# Antibody recognition of an AraC-family regulator

The starting design is an antibody Fv that rests against a short stretch of helix and loop on an AraC-family transcriptional regulator from a strain of Synechococcus.

Target sequence, possibly a single domain: MDDLGRTIFSSRSSISQSCREQVGIGPMALLKQIRLQQVHHALRHREKRQLLACDTVQEVANHFGFHSRNHFARDYRNLFGEAPRQTLARSAA

Starting design: VH: QVQLVQSGAEVKKPGSSVKVSCKASGGTDKLQLYSWVRQAPGQGLEWMGGIETDDGTANYAQKFQGRVTITADESTSTAYMELSSLRSEDTAVYYCARRWYSPGEMRLSNIWGQGTMVTVSS VL: DIQMTQSPSTLSASVGDRVTITCRASQSVYNSLAWYQQKPGKAPKLLIYKVSKLQSGVPSRFSGSGSGTEFTLTISSLQPDDFATYYCQQLNAEGQTFGGGTKVEIK

Co-folded model of the target and the binder:
Amino acid sequence: MDDLGRTIFSSRSSISQSCREQVGIGPMALLKQIRLQQVHHALRHREKRQLLACDTVQEVANHFGFHSRNHFARDYRNLFGEAPRQTLARSAA
Amino acid sequence: QVQLVQSGAEVKKPGSSVKVSCKASGGTDKLQLYSWVRQAPGQGLEWMGGIETDDGTANYAQKFQGRVTITADESTSTAYMELSSLRSEDTAVYYCARRWYSPGEMRLSNIWGQGTMVTVSS
Amino acid sequence: DIQMTQSPSTLSASVGDRVTITCRASQSVYNSLAWYQQKPGKAPKLLIYKVSKLQSGVPSRFSGSGSGTEFTLTISSLQPDDFATYYCQQLNAEGQTFGGGTKVEIK
Repeated sequence: MDDLGRTIFSSRSSISQSCREQVGIGPMALLKQIRLQQVHHALRHREKRQLLACDTVQEVANHFGFHSRNHFARDYRNLFGEAPRQTLARSAA
Repeated sequence: QVQLVQSGAEVKKPGSSVKVSCKASGGTDKLQLYSWVRQAPGQGLEWMGGIETDDGTANYAQKFQGRVTITADESTSTAYMELSSLRSEDTAVYYCARRWYSPGEMRLSNIWGQGTMVTVSS
Repeated sequence: DIQMTQSPSTLSASVGDRVTITCRASQSVYNSLAWYQQKPGKAPKLLIYKVSKLQSGVPSRFSGSGSGTEFTLTISSLQPDDFATYYCQQLNAEGQTFGGGTKVEIK
């Protein structure tokens, strides 16, 4: 990956072939996982949410391209083992 | 109050590069989002890209990908935008802007530099 | 990048008029939408963020509405200070693109 996964999707189309060879999934599935990790990070860190001007789960999800609330919540729980609101609640405490 | 002060106007030849600086003065937060926006004479605002200073993540508009590099130096509170392979169409005022959101105060801090005129002529 | 289409490009109005400016996104931006005012020779000034939230120090005659892909800036009673160019901007990770602008001119 070009740099810690931050902007991989926007960098190069050749990343598609490398992703399949290195991680065993297609570039769109890898991009979704990277975006879910970005959401998870922002939900854990108030200063990151302030930088992005986001303060709710939906706002953070939308910022990273998740427009379907139901699909997002399911995918998030599958990856992190908790709901997005639970991640946010722990950072607010 | 934070103010953004940009470097002075520049006249450039086609094919060269320009690097514009944007220095923040006054109290600042640790995390900042700097954006670069340009405006050609008589035209609208065009977002070029931005940088998050916490980890140096830079994002670029598709149009400028490959020609623009945005960096920041936290020790001097200065952001930079470098545009290469200049063309006459790049003649514009280049603005930097800084963003920070305080949800408890329902306040978005959004401040802009004075602009830097870059003229590209043969 | 998400495309932002702003209309009208130019609007002639008199002091006291109700002014409405619209902005359409090529895909949903949810509530990540801001409005700016710009006067000649000056940097833009933020008026509204998150669709409808008024920035500190901005007069209450300015309001914003909309959701998803369709957004509106309204000036309820135009004042002399309001003759300017107005821009919408989406602030998602898919660029942070501006609309083309609406110049509000004296009739």

Numbering is sequential along each chain. Heavy-chain L33 lies against target L51, heavy-chain W100 against target Q50, and heavy-chain Y101 across target Q50, A53 and D55. Light-chain K50 contacts target A53 and hydrogen-bonds to its backbone.

All structures and binding effects here are computed and would need experimental confirmation. Each variant is made from, and compared with, the parent sequence, meaning the best design so far.

## Heavy-chain L31D + P103H + light-chain S28Y

Heavy-chain L31 (CDR-H1) and P103 (CDR-H3) graze target E47 and D55, respectively, while light-chain S28 (CDR-L1) has no steady contact. Predicted binding is reduced, and the variant cannot be placed reliably. An aspartate near target E47 might be repelled, but the cause is unresolved.

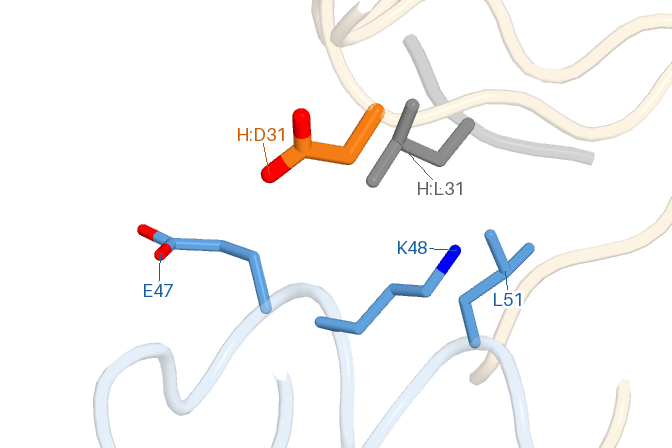
Heavy-chain L31D, with the old side chain gray, the new one orange, and target E47, K48 and L51 blue. The close-ups each come from a single predicted structure, whose polar contacts are dashed; some don't hold up in repeat predictions, and the text doesn't count them.

## Heavy-chain Y101F + G104E

In CDR-H3, Y101 covers target Q50, A53 and D55, whereas G104 has no regular partner. Predicted binding is essentially unchanged, and the parent sequence stays. F101 keeps only target Q50, and E104 finds no partner. The pose shifts, and new CDR-H2 contacts may offset those lost by CDR-H3.

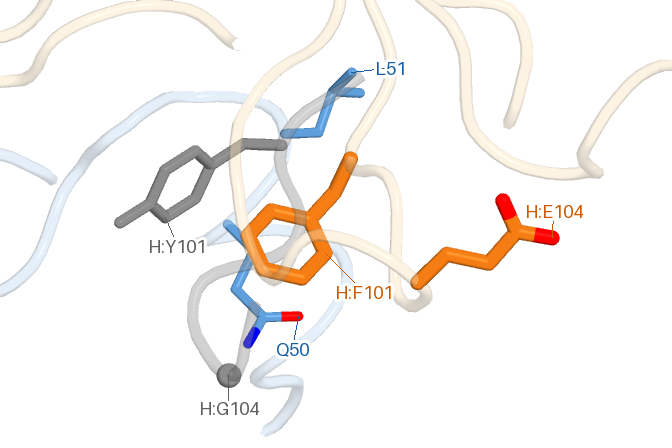
Heavy-chain Y101F + G104E near target Q50 and L51, with the old binder overlaid on the new pose.

## Heavy-chain E52D + light-chain E94I

Neither glutamate, in CDR-H2 or CDR-L3, engages the target steadily. Predicted affinity is much higher, and both mutations are carried forward.

In a shifted pose, heavy-chain D52 forms a salt bridge with target K48, and light-chain I94 brushes target R35, H63, F64 and G65. Heavy-chain D54 gains a hydrogen bond to target H41 and heavy-chain L108 meets target L51, while heavy-chain W100 and Y101 give up contacts. The shorter acid may position its charge better, and isoleucine may suit a partly nonpolar patch, but their contributions cannot be separated.

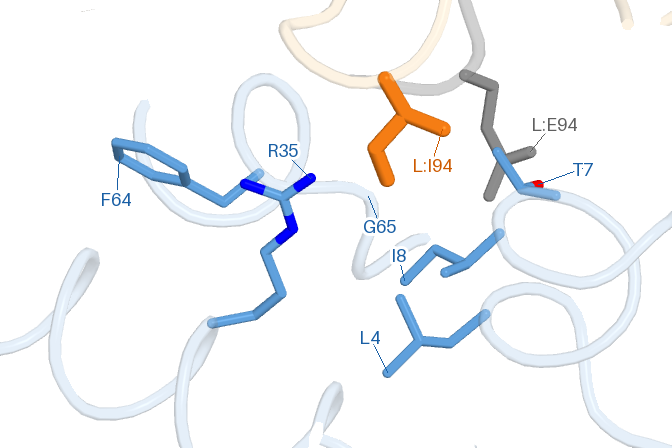
Light-chain E94I near target R35, F64 and G65, with the old binder overlaid on the new pose.

## Heavy-chain R99Y + Y101R + light-chain Y30P

In CDR-H3, R99 hydrogen-bonds to the target L51 backbone, and Y101 contacts target Q50 and L51. Light-chain Y30 (CDR-L1) spans target Q58, E59 and N62. The calculation strongly disfavors this variant. All three replacements touch less of the target, and both heavy-chain position 99 and light-chain K50 lose their bonds to its backbone, which probably loosens the interface.

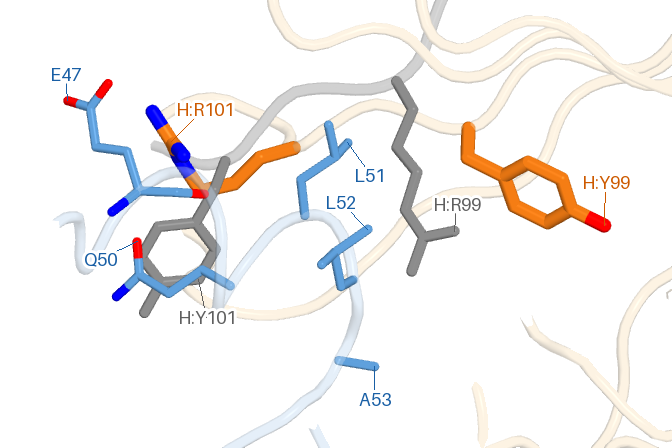
Heavy-chain R99Y + Y101R beside target Q50, L51, L52 and A53.

## Heavy-chain Y101F + light-chain K50R

Heavy-chain Y101 rests on target Q50 and L51. Light-chain K50 (CDR-L2) bonds to the target A53 backbone and pairs with target D55 and E59. Predicted affinity is lower. R50 preserves those interactions, but F101 loses target L51, and light-chain Y49 loses target A53. The bulkier arginine may disturb nearby packing, although the missing tyrosine hydroxyl could also matter.

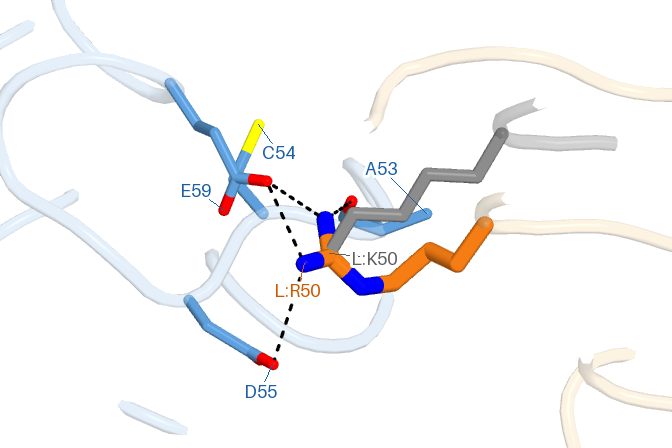
Light-chain K50R beside target A53, D55 and E59.

## Heavy-chain R99V + Y101M + light-chain I94R

Heavy-chain R99 bonds to the target L51 backbone, heavy-chain Y101 contacts target Q50 and L51, and light-chain I94 skims the patch around target R35 and F64. Predicted binding is greatly reduced, with no dependable pose. Valine cannot supply arginine's side-chain hydrogen bond, and R94 might be repelled by target R35, though neither explanation is established.

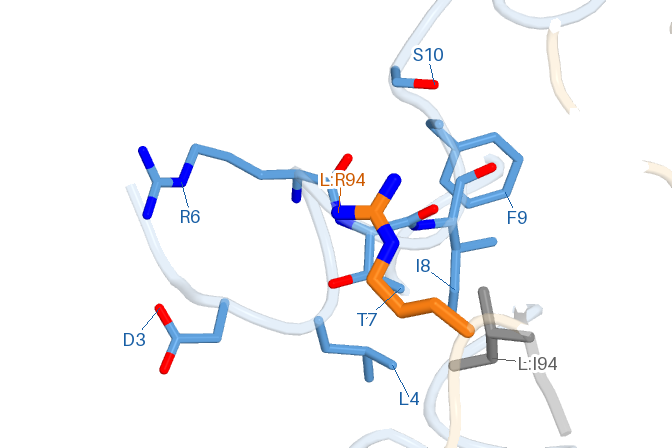
Light-chain I94R overlaid on the earlier pose, near target D3, L4, R6 and T7.

## Heavy-chain D54Q + T57H

Within CDR-H2, D54 hydrogen-bonds to target H41 and pairs with target K48, while T57 hydrogen-bonds to target Q38. These mutations are expected to reduce affinity. Neutral Q54 only grazes its former partners, and H57 lies against target F9. The new contact apparently fails to repay the lost polar interactions.

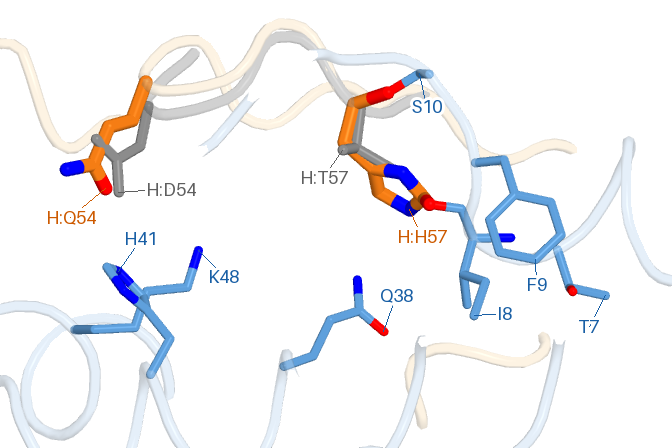
Heavy-chain D54Q + T57H near target F9, Q38, H41 and K48, with the old binder overlaid on the new pose.

## Heavy-chain T57I + light-chain A93S

Heavy-chain T57 hydrogen-bonds to target Q38. Light-chain A93 (CDR-L3) sits against target H63, with a hydrogen bond between their backbones. Predicted binding is improved, and this variant becomes the parent sequence.

Both hydrogen bonds disappear as the pose shifts: I57 packs against target Q38, and S93 makes only glancing contacts. However, light-chain N92 now engages target N62 and H67, and light-chain I94 settles onto target F64. Better packing plausibly outweighs the lost bonds.

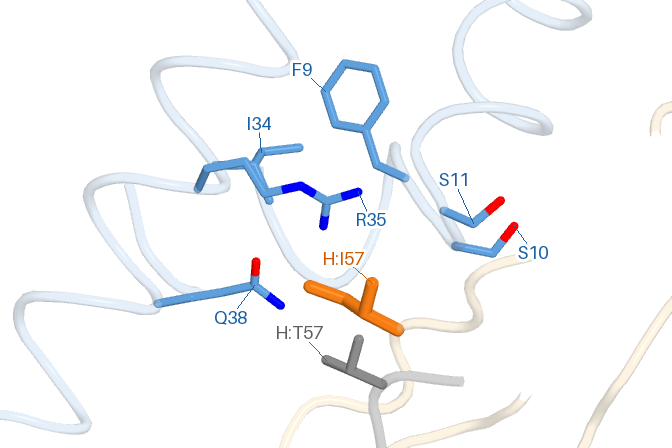
Heavy-chain T57I near target I34, R35 and Q38.

## Heavy-chain G56S + light-chain K50R

Heavy-chain G56 (CDR-H2) has no steady contact, while light-chain K50 holds target A53, D55 and E59. Predicted affinity is much lower. S56 stays unengaged and R50 keeps the same partners, but the pose moves. Light-chain N31 loses its hydrogen bond to target E59, and light-chain N92 trades target H67 for H63. This second setback involving K50R suggests that shape matters alongside charge, although losing glycine's flexibility may contribute.

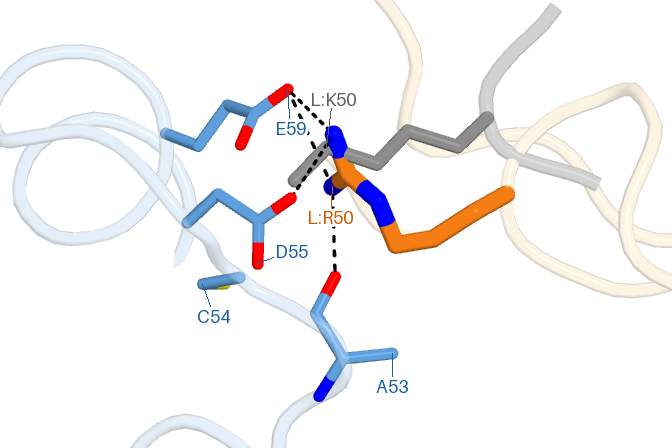
Light-chain K50R with target A53, C54, D55 and E59.

## Heavy-chain N59R + Y101V + light-chain N92R

Heavy-chain N59 (CDR-H2) hydrogen-bonds to target R35, heavy-chain Y101 contacts target Q50, and light-chain N92 engages target N62 and H67. The combination is strongly disfavored by the calculation.

In the altered pose, R59 bonds to target H63, V101 touches target E47, Q50 and L51, and R92 retains both partners. The cost may lie in the interactions surrendered: the bond to target R35, heavy-chain L108 with target L51, and light-chain N31 and I94 with target E59 and F64.

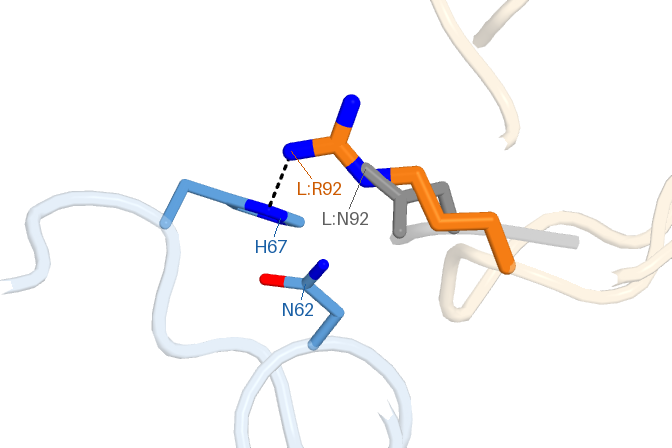
Light-chain N92R beside target N62 and H67.

## Heavy-chain D54P + L108I

Heavy-chain D54 engages target H41 and K48, and L108 in CDR-H3 leans on target L51. Predicted binding is sharply reduced. I108 still reaches that leucine, but P54 has no steady partner, and heavy-chain D55 loses its hydrogen bond to target Q38 as the pose shifts. Proline, which removes a charge and constrains the loop, is the likelier cause.

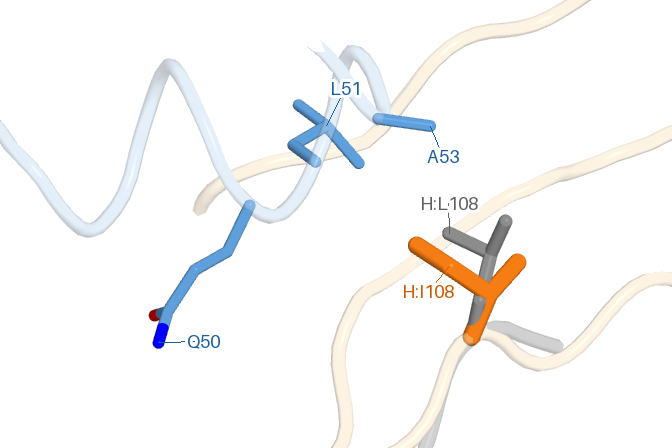
Heavy-chain L108I near target Q50, L51 and A53.

## Heavy-chain D54E + light-chain Y30F + K53R

Heavy-chain D54 bonds to target H41 and K48, light-chain Y30 contacts target Q58, and light-chain K53 (CDR-L2) lacks a steady partner. The calculation favors this variant, and all three mutations are kept.

E54 preserves both polar interactions and adds packing against target H41, F30 stays on target Q58, and R53 forms a salt bridge with target D55. Longer reach with unchanged charge may help at both charged sites, though no mutation is tested alone.

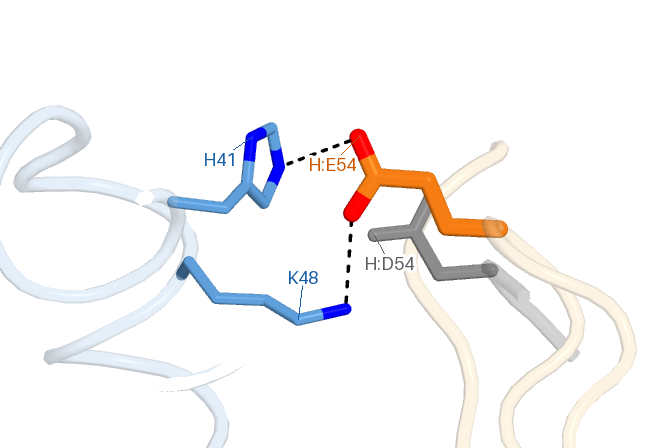
Heavy-chain D54E beside target H41 and K48.

## Heavy-chain D55P + N59D

In CDR-H2, D55 and N59 hydrogen-bond to target Q38 and R35, respectively. Predicted affinity is lower. D59 gains a salt bridge to target R35, but P55 merely brushes target G5 and K48. In the shifted pose, heavy-chain E54 exchanges its interactions with target H41 and K48 for a backbone hydrogen bond to the latter. Proline may again be distorting the loop.

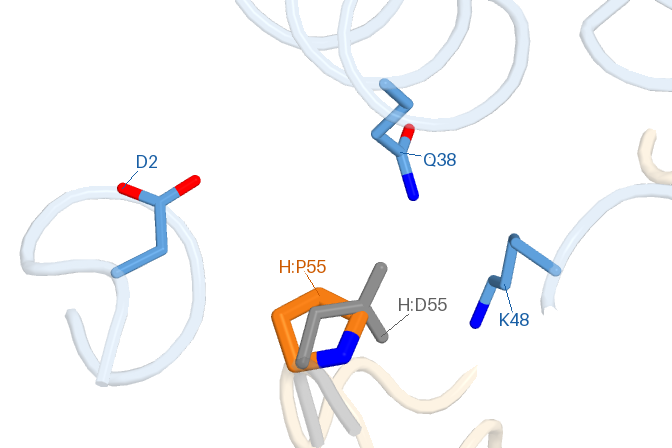
Heavy-chain D55P near target D2, Q38 and K48.

## Heavy-chain L31K + N59D + R107Q

Heavy-chain L31 lies against target E47, heavy-chain N59 bonds to target R35, and R107 in CDR-H3 makes no lasting contact. This set is expected to reduce affinity. D59 again pairs with target R35, and Q107 remains unengaged. K31 only grazes target L51, and the shifted pose costs light-chain K50 its packing against target A53. Lost packing may outweigh the salt bridge, or aspartate may suit position 59 less well.

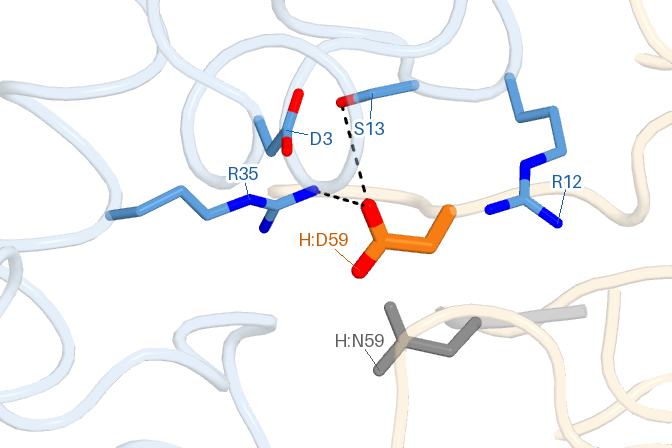
Heavy-chain N59D near target D3, R12, S13 and R35.

## Heavy-chain D52I + A58V + light-chain K50I

Heavy-chain D52 pairs with target K48, heavy-chain A58 (CDR-H2) has no steady contact, and light-chain K50 holds target A53, D55 and E59. Predicted binding is greatly reduced, and no reliable pose emerges. Isoleucine cannot form salt bridges, so losing a charged anchor from each chain is a reasonable explanation.

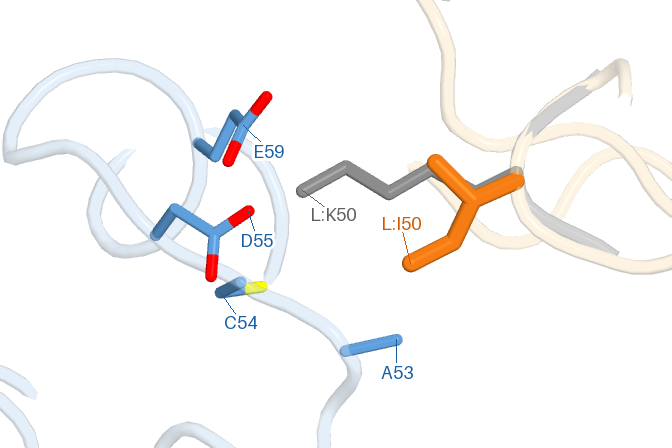
Light-chain K50I overlaid on the earlier pose, beside target A53, D55 and E59.

## Heavy-chain E54T + light-chain N31T + I94F

Heavy-chain E54 engages target H41 and K48. Light-chain N31 (CDR-L1) bonds to target E59, and light-chain I94 contacts target R35 and F64. Predicted affinity is far lower. The pose shifts, neither threonine keeps the old polar bonds, and F94 retains only target R35. Heavy-chain R99 also loses a bond to the target L52 backbone. The threonines may lack reach, and the ring may fit poorly.

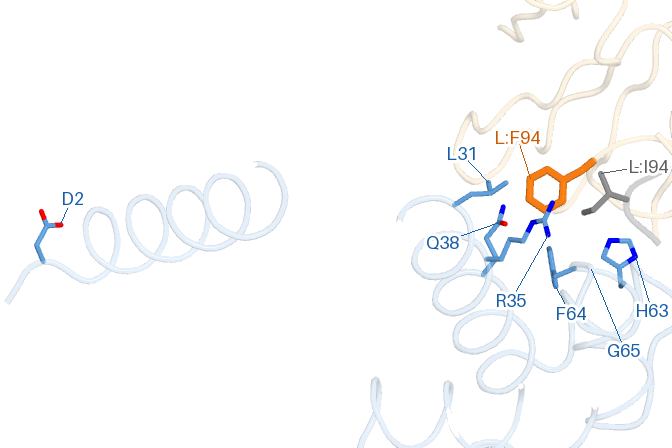
Light-chain I94F near target R35, H63 and F64.

## Heavy-chain L33Y + N59Q + L108S

Heavy-chain L33 (CDR-H1) and L108 both press against target L51, while heavy-chain N59 bonds to target R35. The calculation strongly disfavors these mutations. Y33 and Q59 have no steady partners, S108 only skims target Q50, and heavy-chain R99 loses its bond to target L52. Dismantling the nonpolar packing around target L51 probably contributes.

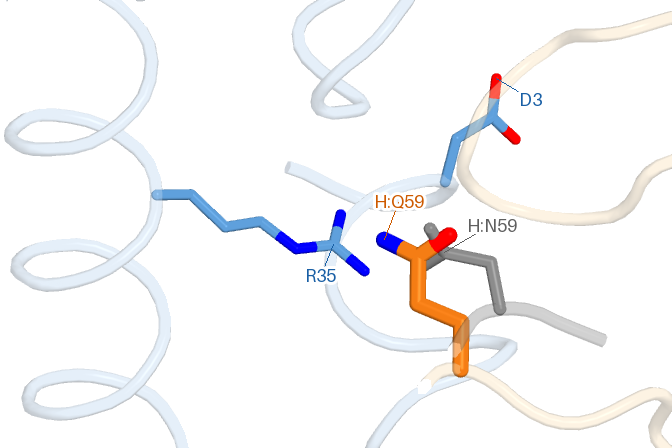
Heavy-chain N59Q near target D3 and R35.

## What the target wants from a binder

The best design combines heavy-chain E52D + D54E + T57I with light-chain Y30F + K53R + A93S + E94I. Its predicted binding is greatly improved over the start, and its interface is modelled with confidence.

Final design: VH: QVQLVQSGAEVKKPGSSVKVSCKASGGTDKLQLYSWVRQAPGQGLEWMGGIDTEDGIANYAQKFQGRVTITADESTSTAYMELSSLRSEDTAVYYCARRWYSPGEMRLSNIWGQGTMVTVSS VL: DIQMTQSPSTLSASVGDRVTITCRASQSVFNSLAWYQQKPGKAPKLLIYKVSRLQSGVPSRFSGSGSGTEFTLTISSLQPDDFATYYCQQLNSIGQTFGGGTKVEIK

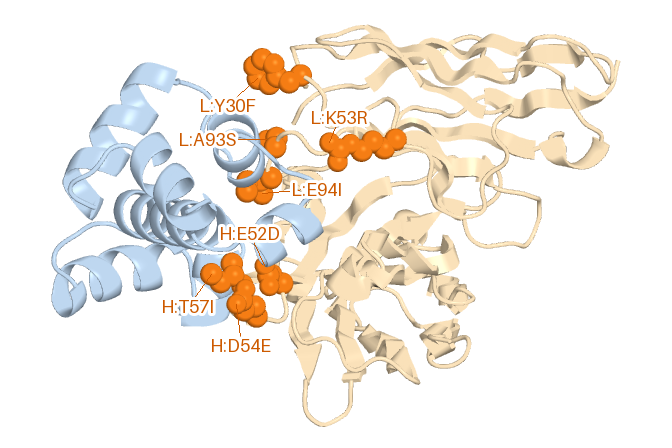
The final complex, with the target pale blue, the binder pale orange, and side chains that differ from the start as orange spheres.

The predictions favor complementary charges at two sites. Acidic heavy-chain D52 and E54 meet target K48, with E54 also engaging target H41. Basic light-chain K50 and R53 meet target D55, with K50 also reaching target E59 and the A53 backbone.

They also favor aliphatic packing: heavy-chain L33 and L108 against target L51, heavy-chain I57 against target Q38, and light-chain I94 against target R35 and F64. Aromatic heavy-chain Y101 and light-chain F30 cover target Q50 and Q58. Hydrogen bonds complete the interface, from heavy-chain R99 to the target L51 and L52 backbone, heavy-chain D55 and N59 to target Q38 and R35, and light-chain N31 to target E59.

Because every variant combines mutations, individual preferences remain inferences. The calculations favor avoiding proline at heavy-chain positions 54 and 55, neutral replacements for the charged anchors or heavy-chain R99, and arginine at light-chain position 50. Even a new salt bridge can accompany lower predicted affinity when established contacts are lost.